The target was an endonuclease from Flavobacteriaceae.

Target sequence: MKKSHVYFMTNKNNTVIYIGVTANLLKRVYEHKTKKYKSAFTSKYNCDKLVYFEEYSDITQAITREKQLKAGNRKKRKV

Starting binder: SVEKEFLKALRISGKVYRNQDSGDKKELSELLIEAINLFFSVRKKSKEFREEAERSLLLLFNFLDNHEDIYKLFSKKFRKRAEKTKEEIKKKNQ

Modelled complex:
């Protein structure tokens, strides 16, 4: 059964962070790296480096975690 | 595969970050040594993930700068290798 992931992508200088959720981490990471979706945030800001992820057995848990990280982001987040 | 090594290293790093306040320092140090060695291997083997491995190493080195109680548990030889690698990556990225 596939795991779901909350993951962080960053740019070269670690100044911009993208937080995403996926059921297929490596596929999504390679899509970011190749800029498959040219209008996406990660394409516009060159967030093509995977630096962190958390693993969940259920996509709903990953979505909940993503919301928590985005809400508390500025207080405790490493960059 | 090298991709599996990279994901394992990131998974271990995440575990350390989540348990930094509650975890046993010796256990955290052992996890960090494992993750750093995996990032060394990825850095050596993978053009595709070399930059991520280097960036992840810099993040772990910054964590260790703020956790001397963990870092002191590393062997002298491993600390020397880590410091050399830190300098190499910072020079390359400047």

Every structure and every effect on binding described here was computed by a predictive model, and none was measured.

## Variant 1: R18L+E48P+E51Y+R55E

In the starting binder, R18 hydrogen-bonded to target Y52, E48 touched target Y30 and K33, E51 formed a salt bridge with target K49, and R55 lay against target N14 and V51. Replacing all four brought a large predicted loss, so the starting binder remained the parent sequence. No reliable complex emerged. The removal of polar partners, or a proline disturbing helix 3, could have been responsible.

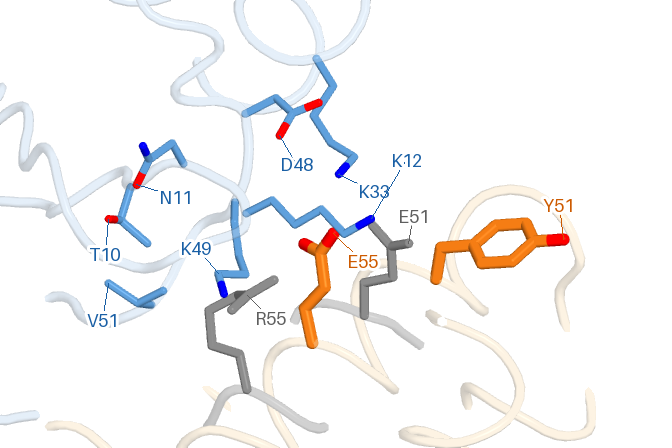
R55E and E51Y near target N11, K33, K49 and V51, with old side chains gray, new ones orange and target residues blue. Each close-up shows one of several predicted models, with close polar atoms joined by dashes; the text counts only contacts that most of the models share.

## Variant 2: R11Y+E51D

Binder R11 rested on target F53 and paired with target E55, while binder E51 paired with target K49. The variant outperformed the parent sequence in silico, and both mutations were carried forward. Y11 gave up the salt bridge but stayed on F53, and the shorter D51 still reached K49. An aromatic neighbor may have suited the phenylalanine, although neither mutation was tested alone.

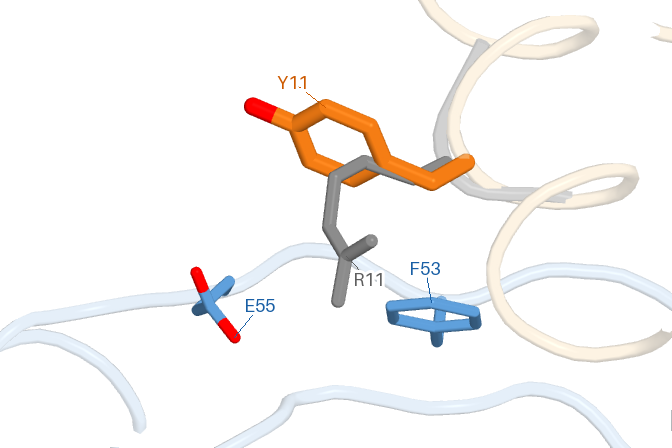
R11Y beside target F53 and E55.

## Variant 3: L10F+L59F

Binder L10 sat on the hydrophobic strand residues L50, V51 and F53 of the target, whereas L59 only grazed target V79. The calculation strongly disfavored the two phenylalanines, and they were dropped. The binder could not be placed with confidence. A rigid ring may have been too bulky at position 10, though position 59 could also have contributed.

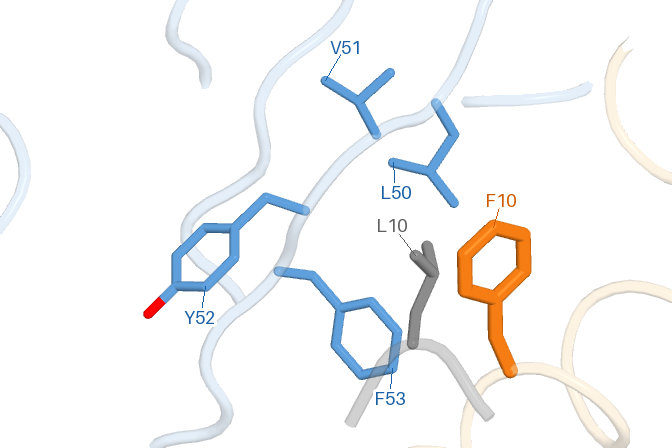
L10F among target L50, V51, Y52 and F53.

## Variant 4: L7I+G14M+R18I+R55F

Binder L7 touched target L26 and F53, G14 brushed target Y52, and R18 hydrogen-bonded to that tyrosine. Binder R55 lay on target V51 and bonded to target N14 and the V79 backbone. By the model, this variant was far less likely to bind, and it was set aside. With no trustworthy structure, the cause stayed uncertain, but the hydrophobic replacements could not have supplied either arginine's side-chain hydrogen bonds.

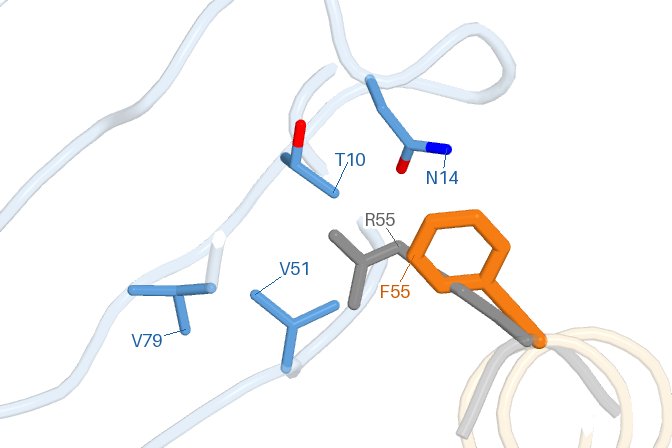
R55F, overlaid on the parent pose, near target T10, N14, V51 and V79.

## Variant 5: E3A+E52M

Binder E3 touched target L26 and hydrogen-bonded to target Y30. Binder E52 formed a salt bridge with target K33, lay against target K49 and L50, and bonded to the L50 backbone. The variant underperformed badly in silico and was not kept. Its docking was unresolved. Losing the acid beside two target lysines offered one plausible explanation.

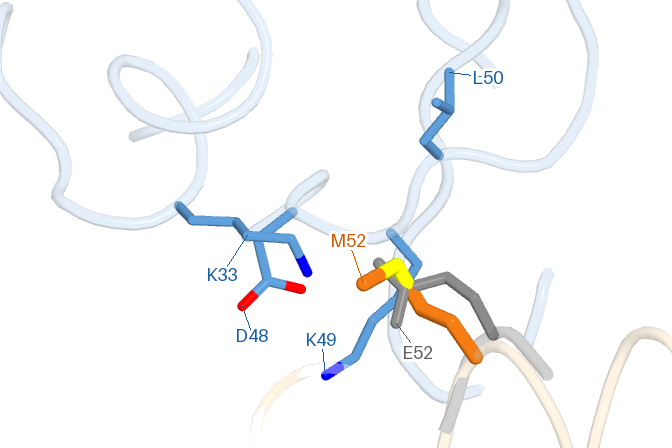
E52M, overlaid on the parent pose, near target K33, K49 and L50.

## Variant 6: L7E+Y11R

Binder L7 and Y11 both leaned on target F53, and L7 also reached target L26. A large predicted loss followed, leaving the parent sequence unchanged. The model found no dependable binding mode. Because the starting binder had accommodated R11, suspicion fell mainly on E7, whose charge would be costly to bury against hydrophobic side chains.

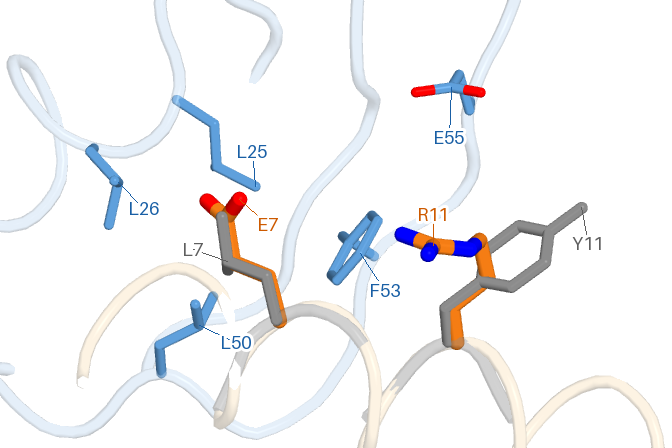
L7E and Y11R, overlaid on the parent pose, near target L26, F53 and E55.

## Variant 7: E3I+E52R

These mutations replaced binder E3, which contacted target L26 and Y30, and binder E52, the partner of target K33. The pair was heavily disfavored by the calculation and discarded. No credible complex was obtained. An arginine facing target K33 and K49 would probably have turned attraction into repulsion, while isoleucine could not have preserved the bond to Y30.

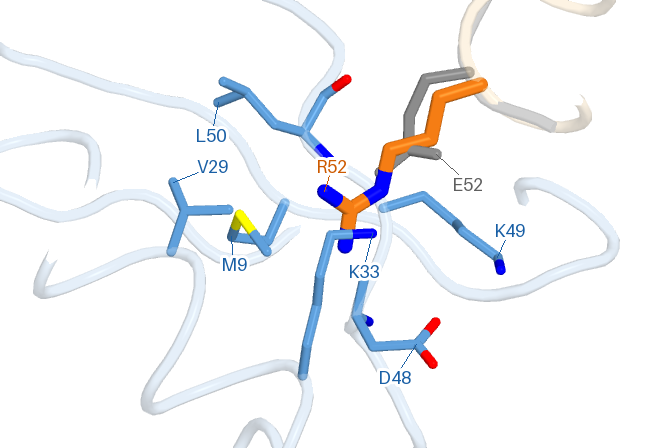
E52R, overlaid on the parent pose, near target K33, D48, K49 and L50.

## Variant 8: L7F+D51S

Binder L7 lay against target L26 and F53, and D51 formed a salt bridge with target K49. The variant fell far short of the parent sequence in silico and was dropped. Yet F7 kept both contacts and added target L25 and L50, while S51 hydrogen-bonded to K49. Broader contact thus did not ensure a better prediction, perhaps because the ring crowded the site or the ion pair was missed.

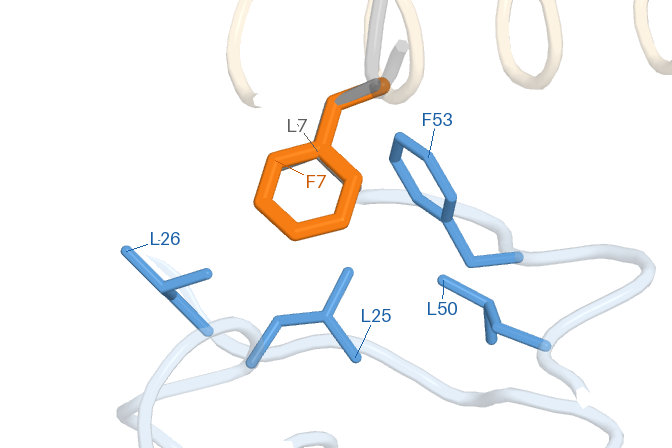
L7F among target L25, L26, L50 and F53.

## Variant 9: L7I+Q20L+V42I+R55S

Binder L7 touched target L26 and F53, and R55 reached target N14, V51 and V79. Binder Q20 and V42 had no persistent target contacts. The combination gave a predicted gain and became the parent sequence.

The binder shifted on the target. I7 stayed on F53, S55 hydrogen-bonded to target N14 and K49, and L20 and I42 remained outside the interface. Binder E3 let go of target L26 and Y30, while binder Y11, Y17 and R18 settled against target E55, Y52 and E54, respectively. The small serine may have allowed this repositioning, but its share could not be isolated.

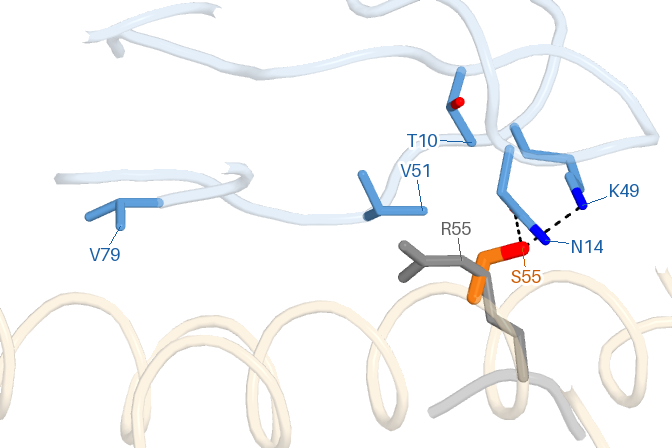
R55S near target N14, K49, V51 and V79.

## Variant 10: I7L+Y17R

In the new parent sequence, I7 touched target F53 and Y17 rested on target Y52 and V79. The variant underperformed in silico and was not adopted. Both replacements kept those contacts, and R17 added a bond to the V79 backbone. Some contacts appeared elsewhere, but binder Y11 and R18 lost theirs with target E55 and Y56, which may have outweighed the additions.

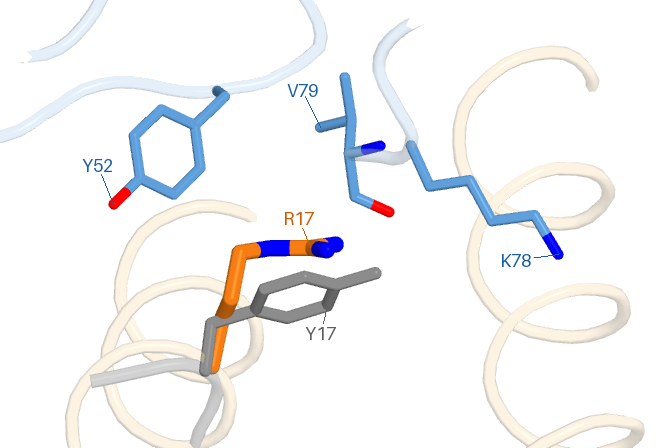
Y17R near target Y52, K78 and V79, with the parent binder overlaid on the new pose.

## Variant 11: L10Q+Y17M

Binder L10 covered target L50, V51 and F53, and Y17 touched target Y52 and V79. Predicted binding was essentially unchanged, and the parent sequence was retained. Q10 lay against V51 and F53 and hydrogen-bonded to the V51 backbone, M17 stayed on Y52, and binder F6 picked up target L50. The backbone bond may have compensated for placing a polar amide in hydrophobic surroundings.

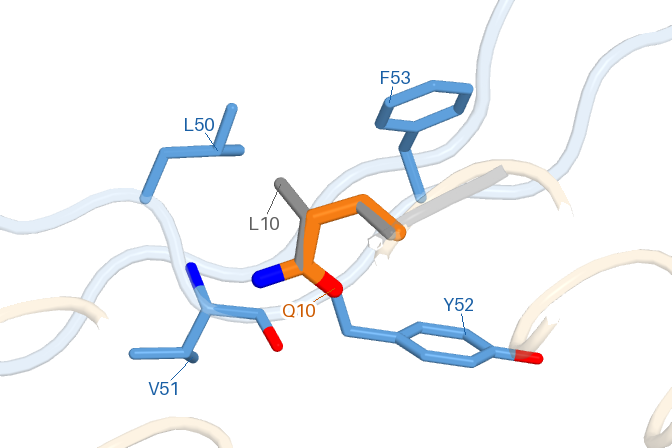
L10Q beside target L50, V51, Y52 and F53.

## Variant 12: Y11R+Y17F+E52N+L59I

Binder Y11 touched target F53 and E55, Y17 touched target Y52 and V79, E52 paired with target K33, and L59 met target F8, Y52 and V79. The calculation showed no clear preference, so the mutations were not kept. R11 regained its salt bridge with E55, while N52 lost the one with K33. F17 stayed on Y52, and I59 moved to target V51. One ion pair may have offset the other.

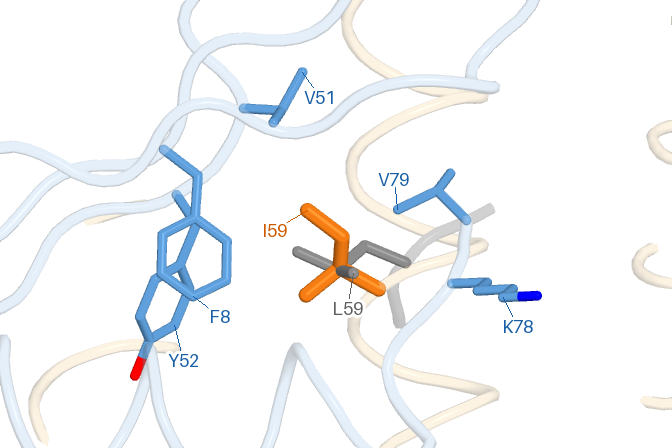
L59I near target F8, V51, Y52 and V79.

## Variant 13: L10F+Y17I

The mutated binder residues were L10, on target L50, V51 and F53, and Y17, on target Y52 and V79. The model judged binding much less likely, and the variant was rejected. It yielded no reliable geometry. Both variants containing F10 had now fared poorly, which suggested crowding at the target strand, although each carried a second mutation.

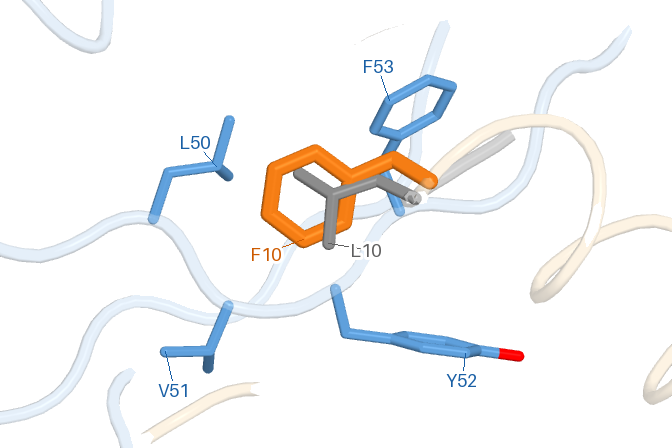
L10F, overlaid on the parent pose, against target L50, V51, Y52 and F53.

## Variant 14: G14A+R18K+S55G+S56E

Binder G14 skimmed target residues 52–54, and R18 touched target E54 and Y56 while bonding to the backbone between them. Binder S55 hydrogen-bonded to target N14 and K49, and S56 to the backbone of target V51. The predicted loss was large, and nothing was carried forward. No firm pose resulted. Larger residues at 14 and 56 may have obstructed close approach, and both serine hydroxyls were gone.

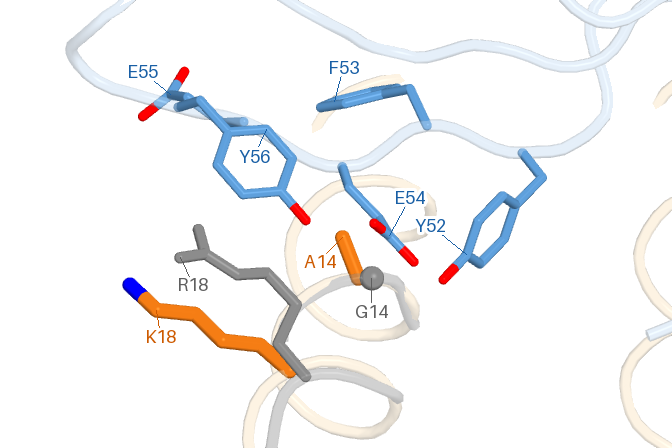
R18K and G14A, overlaid on the parent pose, along target Y52 through Y56.

## Variant 15: Y17K+S55R+L59I+N93E

Binder Y17 and L59 shared target Y52 and V79, with L59 also touching target F8, while S55 and N93 both hydrogen-bonded to target N14. The variant was strongly disfavored by the calculation and abandoned. Its placement was uncertain. A lysine near target R65 and R77, or renewed bulk at binder position 55, might have been to blame.

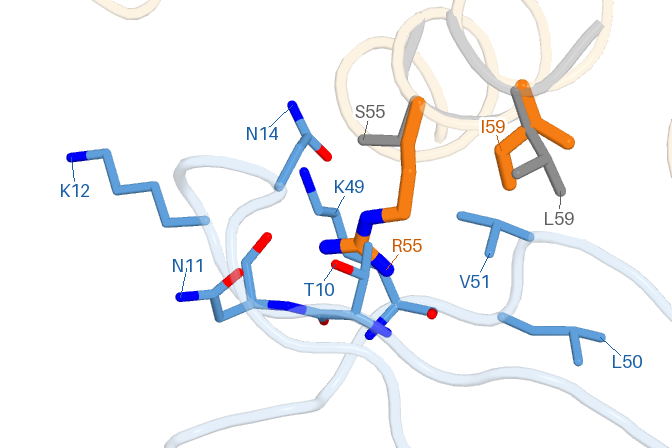
L59I and S55R, overlaid on the parent pose, near target N14, K49 and V51.

## Variant 16: E52D+S55R+S56T+A82L

Binder E52 paired with target K33, S55 bonded to target N14 and K49, and S56 bonded to the backbone of target V51. Binder A82 made no lasting contact. In silico, the variant underperformed by a wide margin and was dropped.

D52 preserved the salt bridge, R55 spread across target T10, K12, N14 and K49, and L82 stayed off the interface. However, T56 lost the backbone bond, and binder Y11 and R18 lost contacts with target E55 and Y56. Enlarging the two serines may have unseated the binder from the strand.

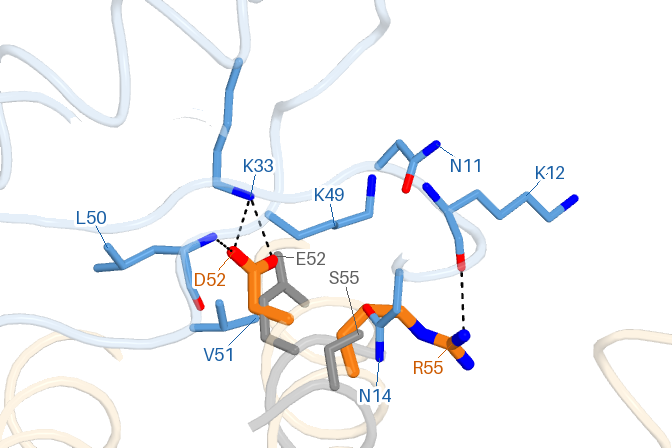
S55R and E52D near target K12, N14, K33 and K49.

## Variant 17: L10Q+Y17F+R18M+N62R

Binder L10, Y17 and R18 lined the target strand from L50 to Y56, and N62 touched target K78. A steep predicted loss left the parent sequence in place. No convincing complex was produced. Since Q10 and F17 had each been tolerated in other combinations, the likelier causes were the removal of R18 or a new positive charge beside K78.

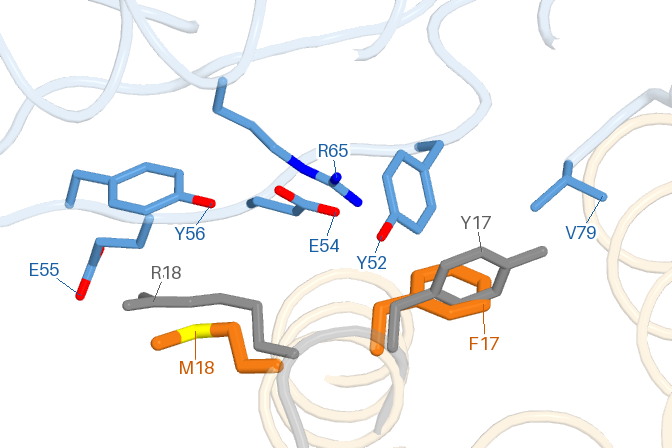
R18M and Y17F, overlaid on the parent pose, near target Y52, E54, Y56 and R65.

## Variant 18: Y17E+F39L

Binder Y17 rested on target Y52 and V79, whereas F39, in helix 2, had no stable target contact. The calculation favored this variant, and both mutations entered the parent sequence. E17 stayed against Y52 and formed salt bridges with target R65 and R77. These probably outweighed its proximity to the like charge of target E54 and the loss of the bond from binder N93 to target N14. L39 remained outside the interface, though an indirect contribution was possible.

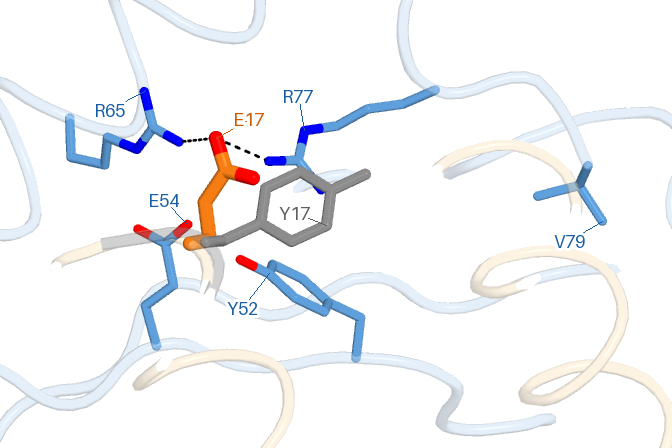
Y17E among target Y52, E54, R65 and R77.

## Variant 19: F6N+L10M

Binder F6 and L10 both lay on target L50, with L10 extending to target V51 and F53. By the model, binding became far less likely, and the pair was discarded. The binder shifted and N6 made no sustained contact, although M10 kept the leucine's partners and added target Y52. Loss of the aromatic cover over L50 was a plausible cause.

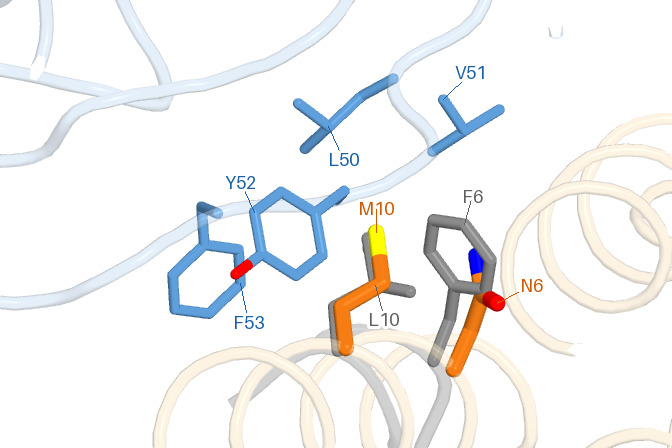
L10M and F6N near target L50, V51, Y52 and F53.

## What the predictions favored

The best design carried L7I+R11Y+Y17E+Q20L+F39L+V42I+E51D+R55S. It far outperformed the starting binder in silico, and its interface was predicted with confidence.

Final binder: SVEKEFIKALYISGKVERNLDSGDKKELSELLIEAINLLFSIRKKSKEFRDEAESSLLLLFNFLDNHEDIYKLFSKKFRKRAEKTKEEIKKKNQ

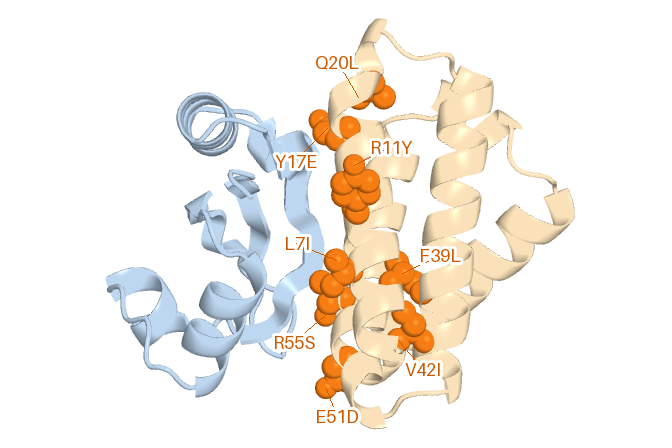
The final complex, with the target pale blue, the binder pale orange and side chains that differ from the start as orange spheres.

The predictions favored a binder whose helices 1 and 3 lay along the target strand around L50–Y56. Hydrophobic binder residues F6, I7, L10 and Y11 covered target L26, L50, V51 and F53, and binder L59 met target F8 and Y52. Small hydrogen-bonding residues suited binder positions 55 and 56, where serines engaged target N14, K49 and the V51 backbone. Charged residues completed the site: binder E17 faced target R65 and R77, binder E52 faced target K33, and binder R18 lay along target E54–Y56.

Because mutations always came in groups, the cautions remained inferences. In particular combinations, the model tolerated binder Q10, R11 and N52. It disfavored variants with phenylalanine at binder position 7 or 10, an acid at 7, asparagine at 6, a positive charge at 17 or 52, added bulk at 14 or 56, a return to arginine at 55, or any tested replacement of R18.